# Fitting a nanobody to a DUF1806 protein

How can a binder cover a surface where charged and greasy groups lie side by side? That is the problem posed by this site on a DUF1806 domain-containing protein from Bacillaceae. Burying its nonpolar patches can pay, but nearby polar groups need new partners when they lose their water.

Target sequence: MQKLELSAVQDALQNFIDQTVYLHLETTNGAYANHFNEKVMTVNAFIRNTKVNISRATVTGKSPYRVGLKLDEGWVVAEGLTDFEIDDENRLLLAGHNEEGKLAIALQLSHTPF

Starting nanobody: EVQLVESGGGLVQPGGSLRLSCAASGRTSRIQTMAWFRQAPGQEREFVAGINRFGDNILYADSVRGRFTNSRDNSKNTLYLQMNSLRAEDTAVYYCAASRFIILVGIPEEEDFRYWGQGTLVTVSS

This is the structural model for those sequences.
């Protein structure tokens, strides 16, 4: 992945508007190794391979960035984004790494199921 | 597309060790997460261990925690599973799987993985 470029990500987001697309969003407090230490609370949330319709999408801020996706009845918001990639299928892959370099958030959009 | 080929299975005594390899080829830039699953005779496939494209270990199944180590070769698209202190219940066909999205946490389901290898047999028996 490369460092997030606001204009490039904003342009890529437009390719997912007003059509059915697939959403992947996961976040964690960066506790990957805590499955070896059950005393540390793991905080996770995810939505995987979910079909949505997006009417508006924006990227804002300065590293780390925020992406907001307006759905039919609500919003999906991801903060802490630092890196992006557009793959050979024109999927938009966004990631955020914490200060220790561990992945803390991933937001991904695809025109086809993951 | 993506092709996954496992190797390193075989017969080993209880308490022994094996290292499995999974070589990925083809459009490997599509791979975001790789995992090991296993299937014992007459049972459903179960998750063993996973690793994302950044080298973070997602999860180990409780039954293998502390005995198995998942890792990747940074130079290529090869996943390794170091299996130590093997037990009879570890006898299974081990499958390499790859997902097109990044999995951070949680137990992955088989449906999260689009690409599968043909499997390698591990037999733990005296």
């Amino acid at each position: 992945m490369q460092k997030l470029e606001l204009s490039a990500v904003q342009d890529a987001l437009q390719n997912f508007i007003d059509q059915t697309v697939y959403l992947h969003l996961e976040t964690t407090n960066g506790a990957y190794a805590n499955h070896f230490n059950e005393k540390v609370m793991t905080v996770n949330a995810f939505i995987r391979n979910t079909k949505v319709n997006i009417s508006r999408a924006t990227v804002t801020g300065k590293s780390p960035y925020r992406v907001g996706l307006k759905l039919d009845e609500g919003w999906v918001v991801a903060e802490g984004l630092t890196d992006f990639e557009i793959d050979d299928e024109n999927r938009l892959l966004l990631a955020g790494h914490n200060e220790e370099g561990k992945l803390a958030i991933a937001l991904q959009l695809s025109h086809t199921p993951f | 597309e993506v092709q996954l080929v496992e190797s390193g299975g075989g017969l080993v005594q209880p308490g022994g060790s094996l290292r499995l390899s999974c070589a990925a080829s083809g459009r490997t830039s599509r791979i975001q997460t790789m995992a090991w699953f296993r299937q014992a005779p007459g049972q459903e496939r179960e998750f063993v261990a996973g690793i994302n494209r950044f080298g973070d270990n997602i999860l180990y199944a409780d039954s293998v925690r502390g005995r198995f180590t998942n890792s990747r070769d940074n130079s290529k698209n090869t996943l390794y599973l170091q299996m130590n202190s093997l037990r009879a219940e570890d006898t299974a066909v081990y499958y390499c799987a790859a997902s097109r999205f990044i999995i951070l946490v949680g137990i992955p389901e088989e449906e999260d993985f689009r690409y599968w290898g043909q499997g390698t047999l591990v037999t733990v028996s005296s």

Every structure and every effect on binding is a computational judgement, not a measurement. Residues are numbered sequentially along each chain, without an antibody scheme. Each step mutates the parent sequence, meaning the best design so far, in its binding loops, CDR1 to CDR3.

## Step 1: Val105Leu

In CDR3, Val105 rests against target Thr28 and Asn44. Does Val105Leu hurt binding?

No, predicted binding is essentially unchanged, and the parent sequence stays. Leucine keeps the backbone hydrogen bonds to target Glu26 and Arg48 and also reaches Tyr32, apparently without benefit.

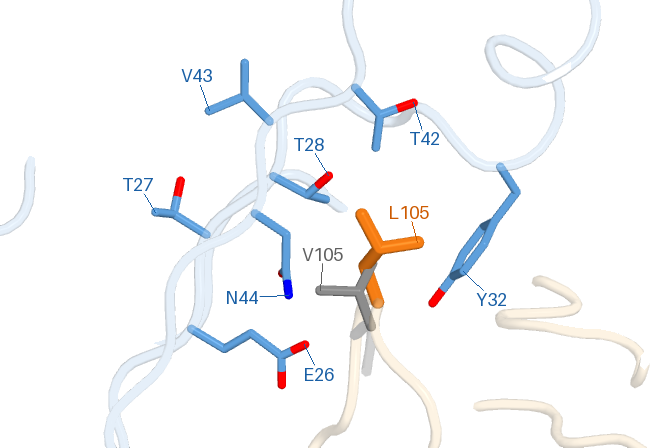
Val105Leu, with the old side chain gray, the new one orange and target residues, including Thr28, Tyr32 and Asn44, blue. The close-ups each come from a single predicted structure, whose polar contacts are dashed; the text goes by what most predictions agree on, which may be fewer bonds.

## Step 2: Phe101Leu

Phe101 in CDR3 lies against target His24, Arg48 and Phe114. Would the nanobody bind better or worse after Phe101Leu?

Far better, by prediction, and the mutation is kept. Leucine retains His24 and Phe114 but leaves Arg48, while the backbone hydrogen bond of binder Arg100 moves from target Arg91 to Gln108. A smaller hydrophobic side chain may let the loop settle more comfortably.

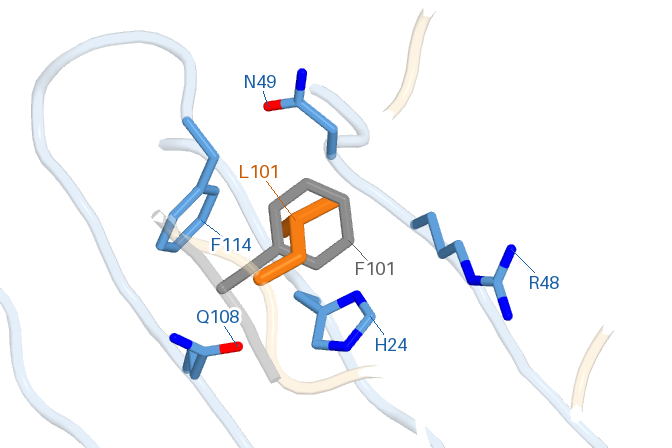
Phe101Leu beside target His24, Arg48 and Phe114.

## Step 3: Leu101Thr

The new Leu101 touches target His24 and Phe114. What is the effect of Leu101Thr?

Unfavourable: predicted binding suffers, so leucine stays. Threonine keeps both contacts and hydrogen-bonds to His24, but binder Arg100 loses its bond to target Gln108. The added polar contact probably cannot replace leucine's nonpolar bulk.

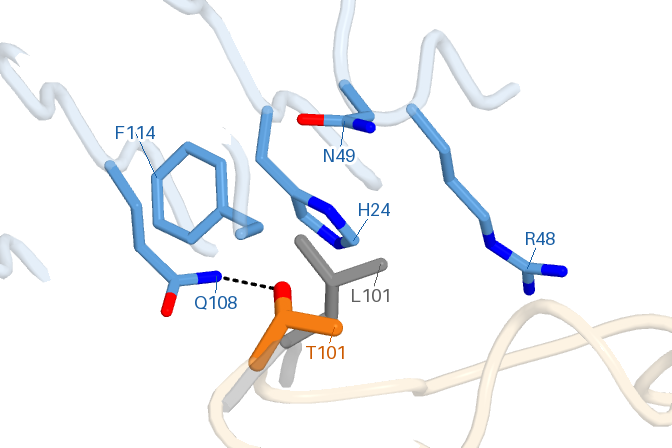
Leu101Thr beside target His24, Gln108 and Phe114.

## Step 4: Asp56Thr + Arg100Lys + Ile102Val + Leu104Ile

Asp56 in CDR2 forms a salt bridge with target Lys102, as Arg100 in CDR3 does with Glu89. Binder Ile102 and Leu104 cover target residues including Leu93, Leu103 and Glu26. Is the binder improved by these four mutations?

It appears so in the model, and all are carried forward. Lys100 keeps arginine's contacts, while Thr56 gives up the salt bridge. Val102 and Ile104 touch less of the target but preserve their backbone hydrogen bonds, and binder Asn57 now bonds to the backbone of target Leu103. No single mutation can be credited.

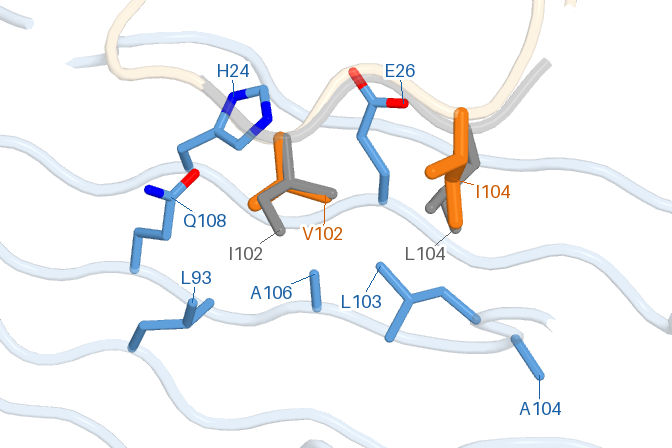
Leu104Ile and Ile102Val among target His24, Glu26, Leu93 and Leu103.

## Step 5: Gln32Arg + Phe54Tyr + Ile104Val + Val105Thr

Gln32 in CDR1 only grazes target Glu85, and Phe54 in CDR2 meets target Met1. Binder Ile104 and Val105 both contact target Glu26. Does this combination hurt binding?

Yes, it hurts predicted binding and is dropped. Arg32 gains a salt bridge to Glu85, but binder Arg53 loses its own, and binder Arg27 loses one to target Asp88. The new charge may merely displace an existing partner, though any of the mutations could be responsible.

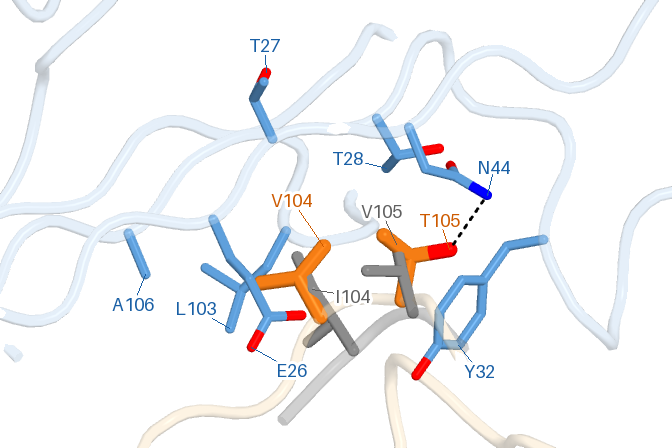
Val105Thr and Ile104Val near target Glu26, Thr28 and Asn44.

## Step 6: Leu101Asp

Binder Leu101 now sits among target His24, Asn49 and Phe114. Would binding be better or worse after Leu101Asp?

Far worse, the model suggests, and the mutation is discarded. No reliable binding arrangement emerges. A likely reason is the cost of stripping water from a carboxylate where leucine previously fitted.

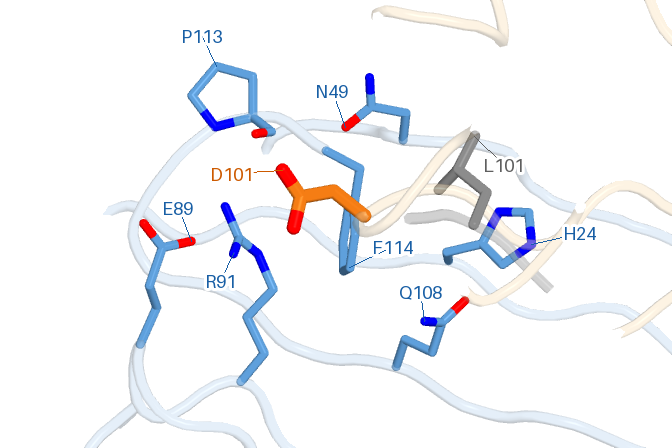
Leu101Asp laid onto the parent's pose, near target His24, Asn49 and Phe114.

## Step 7: Leu101Pro

With leucine still against target His24, Asn49 and Phe114, how does Leu101Pro affect binding?

Unfavourably: predicted binding falls, and proline is not kept. The nanobody shifts, leaving Pro101 just brushing target Asp87, Glu89 and Arg91. Its neighbours lose backbone hydrogen bonds to target Gln108 and His24, suggesting that the rigid ring distorts the loop.

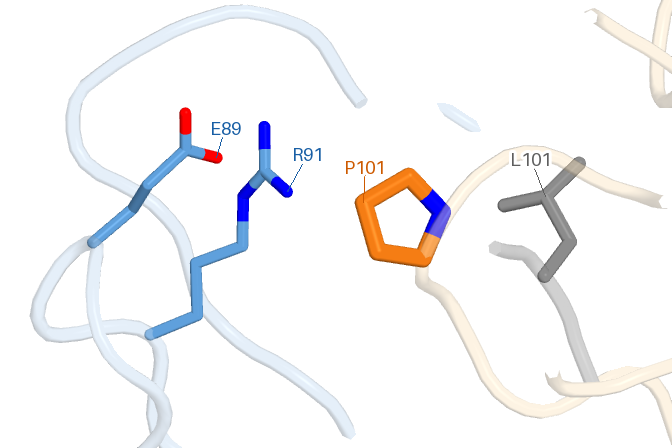
Leu101Pro near target Glu89 and Arg91, with the old binder laid onto the new pose.

## Step 8: Leu101Thr

The parent sequence has changed since step 3, and Leu101 touches target Asn49 as well as His24 and Phe114. Is this binder improved by Leu101Thr?

It appears not; predicted binding worsens greatly, and leucine remains. Threonine misses Asn49, and binder Lys100 leaves target Phe114. It again seems too short or too polar, although these modest changes hardly explain so large a drop.

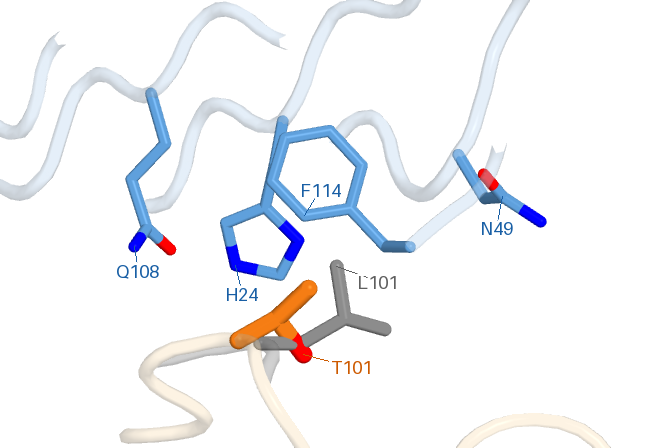
Leu101Thr with target His24, Asn49 and Phe114.

## Step 9: Pro108Gln

Further along CDR3, Pro108 makes only glancing contact with target Arg48. Does Pro108Gln hurt binding?

No, it is predicted to help, and it joins the parent sequence. The glutamine itself scarcely meets the target. However, binder Ile107 now leans on target Phe46 and makes a backbone hydrogen bond to Arg48, while binder Val105 loses its own. Removing proline may free the loop to rearrange.

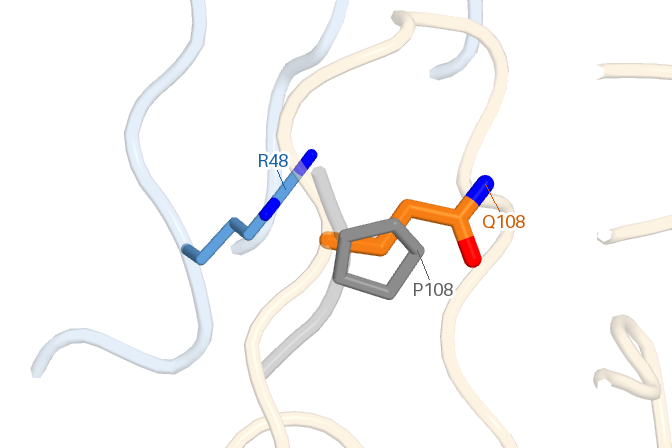
Pro108Gln near target Arg48.

## Step 10: Val102Pro

Binder Val102 contacts target Leu93, Ala106 and Gln108, and its backbone hydrogen-bonds to His24 and Gln108. Would the nanobody bind better or worse after Val102Pro?

Much worse, according to the prediction, so valine stays. Proline retains some packing, but the backbone bonds disappear. Its lack of an amide hydrogen probably prevents proper pairing with these target strand residues.

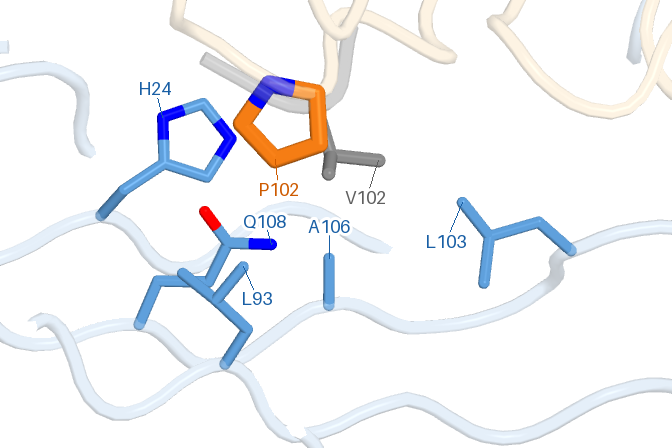
Val102Pro among target His24, Leu93, Ala106 and Gln108.

## Step 11: Asn57Phe + Leu101Trp + Ile104Leu + Val105Ser

Asn57 in CDR2 bonds to the backbone of target Leu103. In CDR3, Leu101 touches target His24, while Ile104 and Val105 meet target Glu26. What effect do these mutations have together?

A very unfavourable one: predicted binding suffers badly, and none is kept. The model cannot place the nanobody with confidence. Tryptophan may crowd a position where leucine outperforms phenylalanine, but its effect is not isolated.

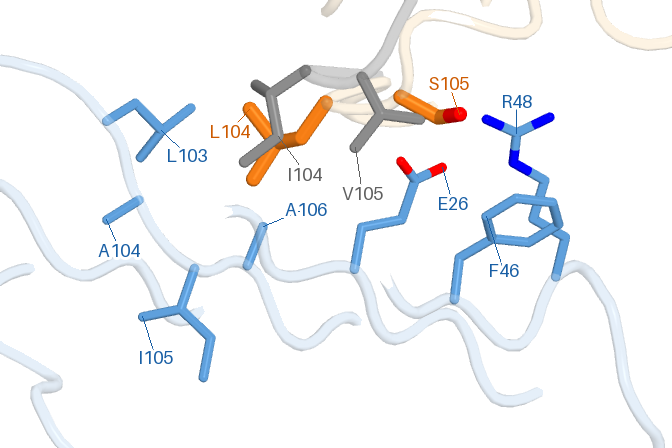
Ile104Leu and Val105Ser with target Glu26, Phe46 and Leu103.

## Step 12: Ile103Asn

Ile103 in CDR3 only skims target Glu26 and Arg48. Is the binder improved by Ile103Asn?

It appears not; computed binding worsens sharply, and isoleucine is retained. Asparagine settles against Arg48, while binder Asp112 stops packing there and binder Leu101 leaves target Asn49. Isoleucine may support the loop's shape in a way that its target contacts do not reveal.

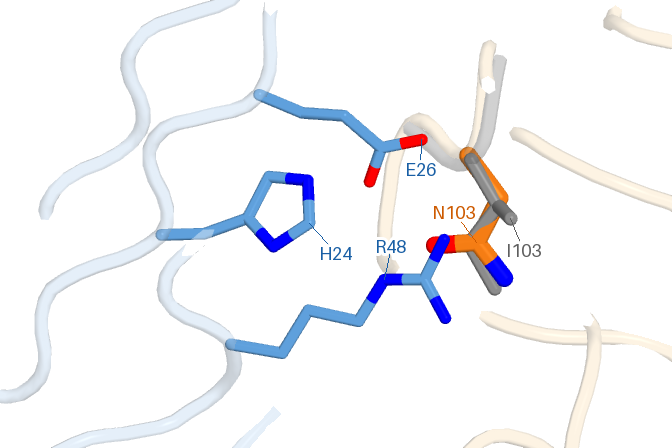
Ile103Asn near target His24, Glu26 and Arg48.

## Step 13: Asp112Glu

Asp112 in CDR3 forms a salt bridge with target Arg48. Does Asp112Glu hurt binding?

Yes, the predicted loss is large, and aspartate stays. Glutamate still touches Arg48, but the salt bridge is gone. One extra methylene probably carries the charge out of position.

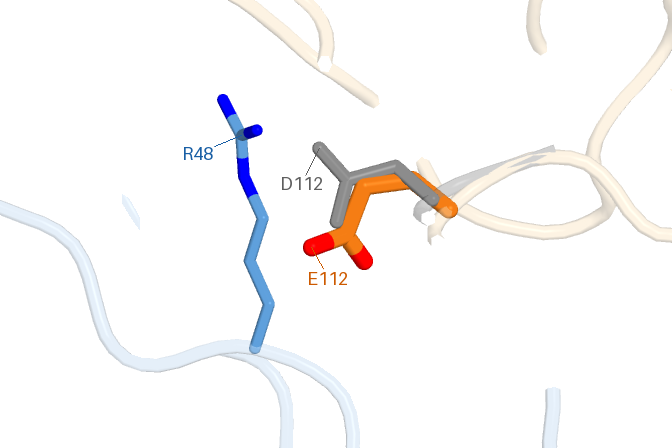
Asp112Glu beside target Arg48.

## Step 14: Asn57Tyr

Binder Asn57 nestles against target Lys102 and Leu103, hydrogen-bonding to the latter's backbone. Would binding be better or worse after Asn57Tyr?

Far worse in the model, so asparagine remains. Tyrosine exchanges those interactions for contact with target Tyr32. The ring seems unable to fit where the small amide reaches the backbone.

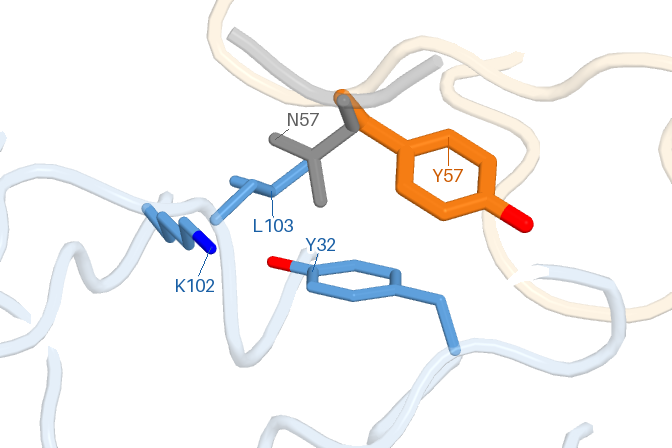
Asn57Tyr with target Tyr32, Lys102 and Leu103.

## Step 15: Arg30Leu

Arg30 in CDR1 forms salt bridges with target Asp88 and Glu89. What does Arg30Leu do to binding?

The effect is neutral: predicted binding is about the same, and the parent sequence stands. Leucine rests on target Asp87 and Glu89, while binder Arg27 and Lys100 pair with Glu89, perhaps compensating for the missing charge.

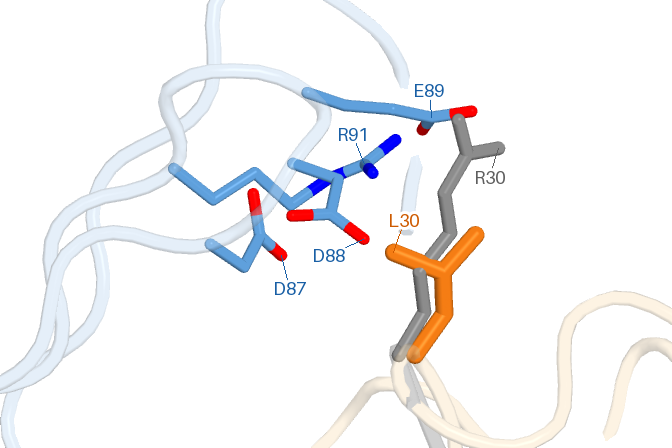
Arg30Leu beside target Asp87, Asp88 and Glu89.

## Step 16: Val105Thr

Binder Val105 now contacts target Glu26, Asn44 and Phe46. Is the binder improved by Val105Thr?

It appears not; predicted binding hardly changes, and valine stays. The similarly shaped threonine keeps those contacts and adds hydrogen bonds to target Glu26 and Arg48. These may only repay the cost of taking its hydroxyl out of water.

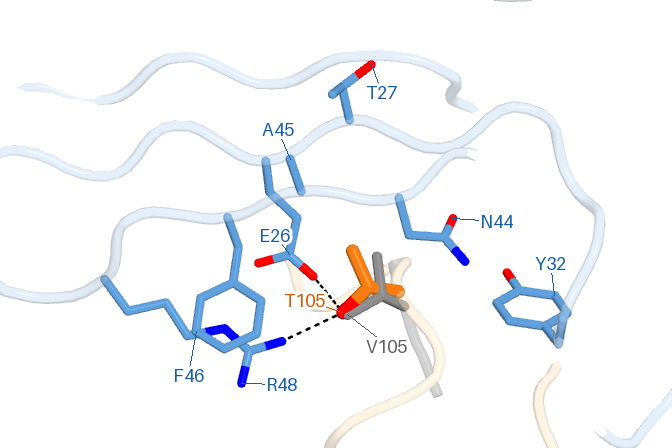
Val105Thr among target Glu26, Asn44, Phe46 and Arg48.

## Step 17: Ile103Val

Binder Ile103 remains at the fringe of target Glu26 and Arg48. Does Ile103Val hurt binding?

Yes, it weakens predicted binding and is set aside. The contacts are unchanged and do not explain the loss. As with asparagine, the cause may lie within the loop itself.

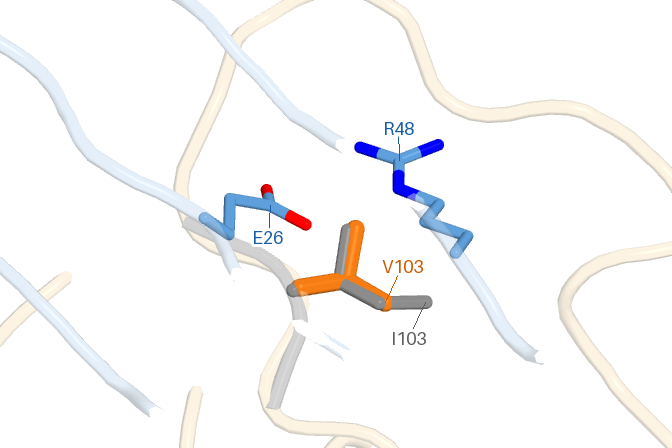
Ile103Val near target Glu26 and Arg48.

## Step 18: Arg27Tyr + Arg30Asn + Thr56Gln + Val105Gln

Both CDR1 arginines pair with target Asp88, and Arg30 also with Glu89. Binder Thr56 and Val105 make backbone hydrogen bonds to target Lys102 and Glu26, respectively. Would the nanobody bind better or worse after these mutations?

Far worse, by prediction, and the set is dropped. Hydrogen bonds to Asp88 replace the CDR1 salt bridges. Gln105 bonds to target Thr28 and Ala31 but leaves Asn44 and Phe46, and binder Asn57 loses target Leu103. Removing both positive charges may contribute, but the causes cannot be separated.

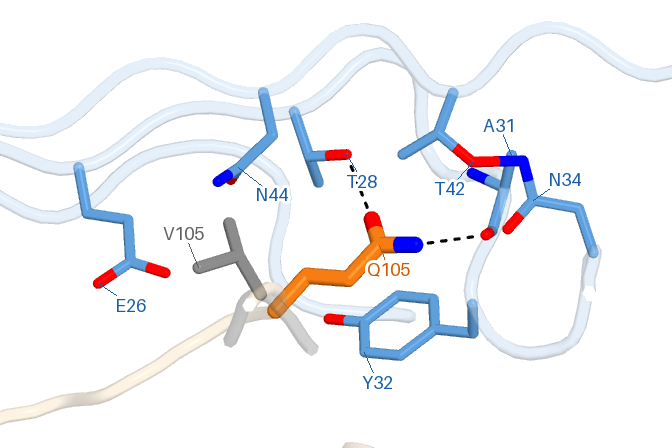
Val105Gln near target Glu26, Thr28, Ala31 and Asn44.

## The resulting design

The best design is the one from step 9, carrying Asp56Thr + Arg100Lys + Phe101Leu + Ile102Val + Leu104Ile + Pro108Gln. It is predicted to bind far better than the starting nanobody, with moderate confidence in the modelled interface.

Final sequence: EVQLVESGGGLVQPGGSLRLSCAASGRTSRIQTMAWFRQAPGQEREFVAGINRFGTNILYADSVRGRFTNSRDNSKNTLYLQMNSLRAEDTAVYYCAASKLVIIVGIQEEEDFRYWGQGTLVTVSS

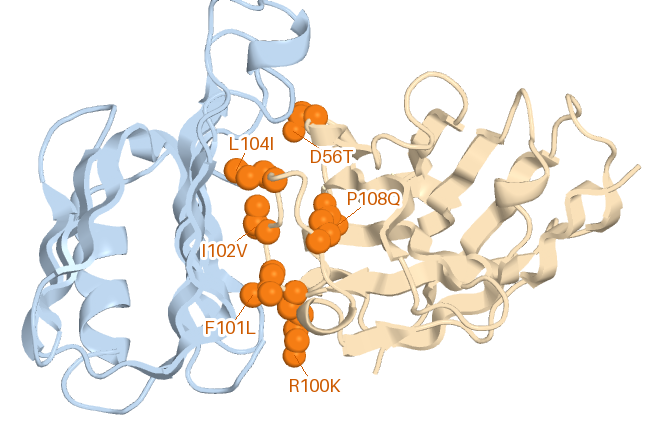
The final complex, with the target pale blue, the binder pale orange and side chains that differ from the start as orange spheres.

## What this target wants from a binder

The predictions favour a CDR3 that lays medium-sized aliphatic side chains on the target's strands, with backbone hydrogen bonds to target His24, Glu26, Arg48 and Gln108. At binder position 101, leucine does better than phenylalanine, threonine, aspartate or proline. Valine at 102 and isoleucine at 104 fit well, although neither is tested alone. Position 103 prefers isoleucine despite little direct contact, while 105 accepts valine, leucine or threonine. Glutamine beats proline at 108, possibly by letting binder Ile107 reach the target.

Around this core, the models favour short, precisely placed polar groups: binder Asp112 for target Arg48, and binder Asn57 for the backbone of target Leu103. Binder Arg27, Arg30 and Arg53 face the target's acidic Glu85, Asp88 and Glu89, though Arg30 alone appears dispensable.

On the binder, the predictions argue against proline at 101 or 102, polar or aromatic residues at 101, replacing Ile103 with something smaller or more polar, an aromatic ring at 57 and a longer acid at 112.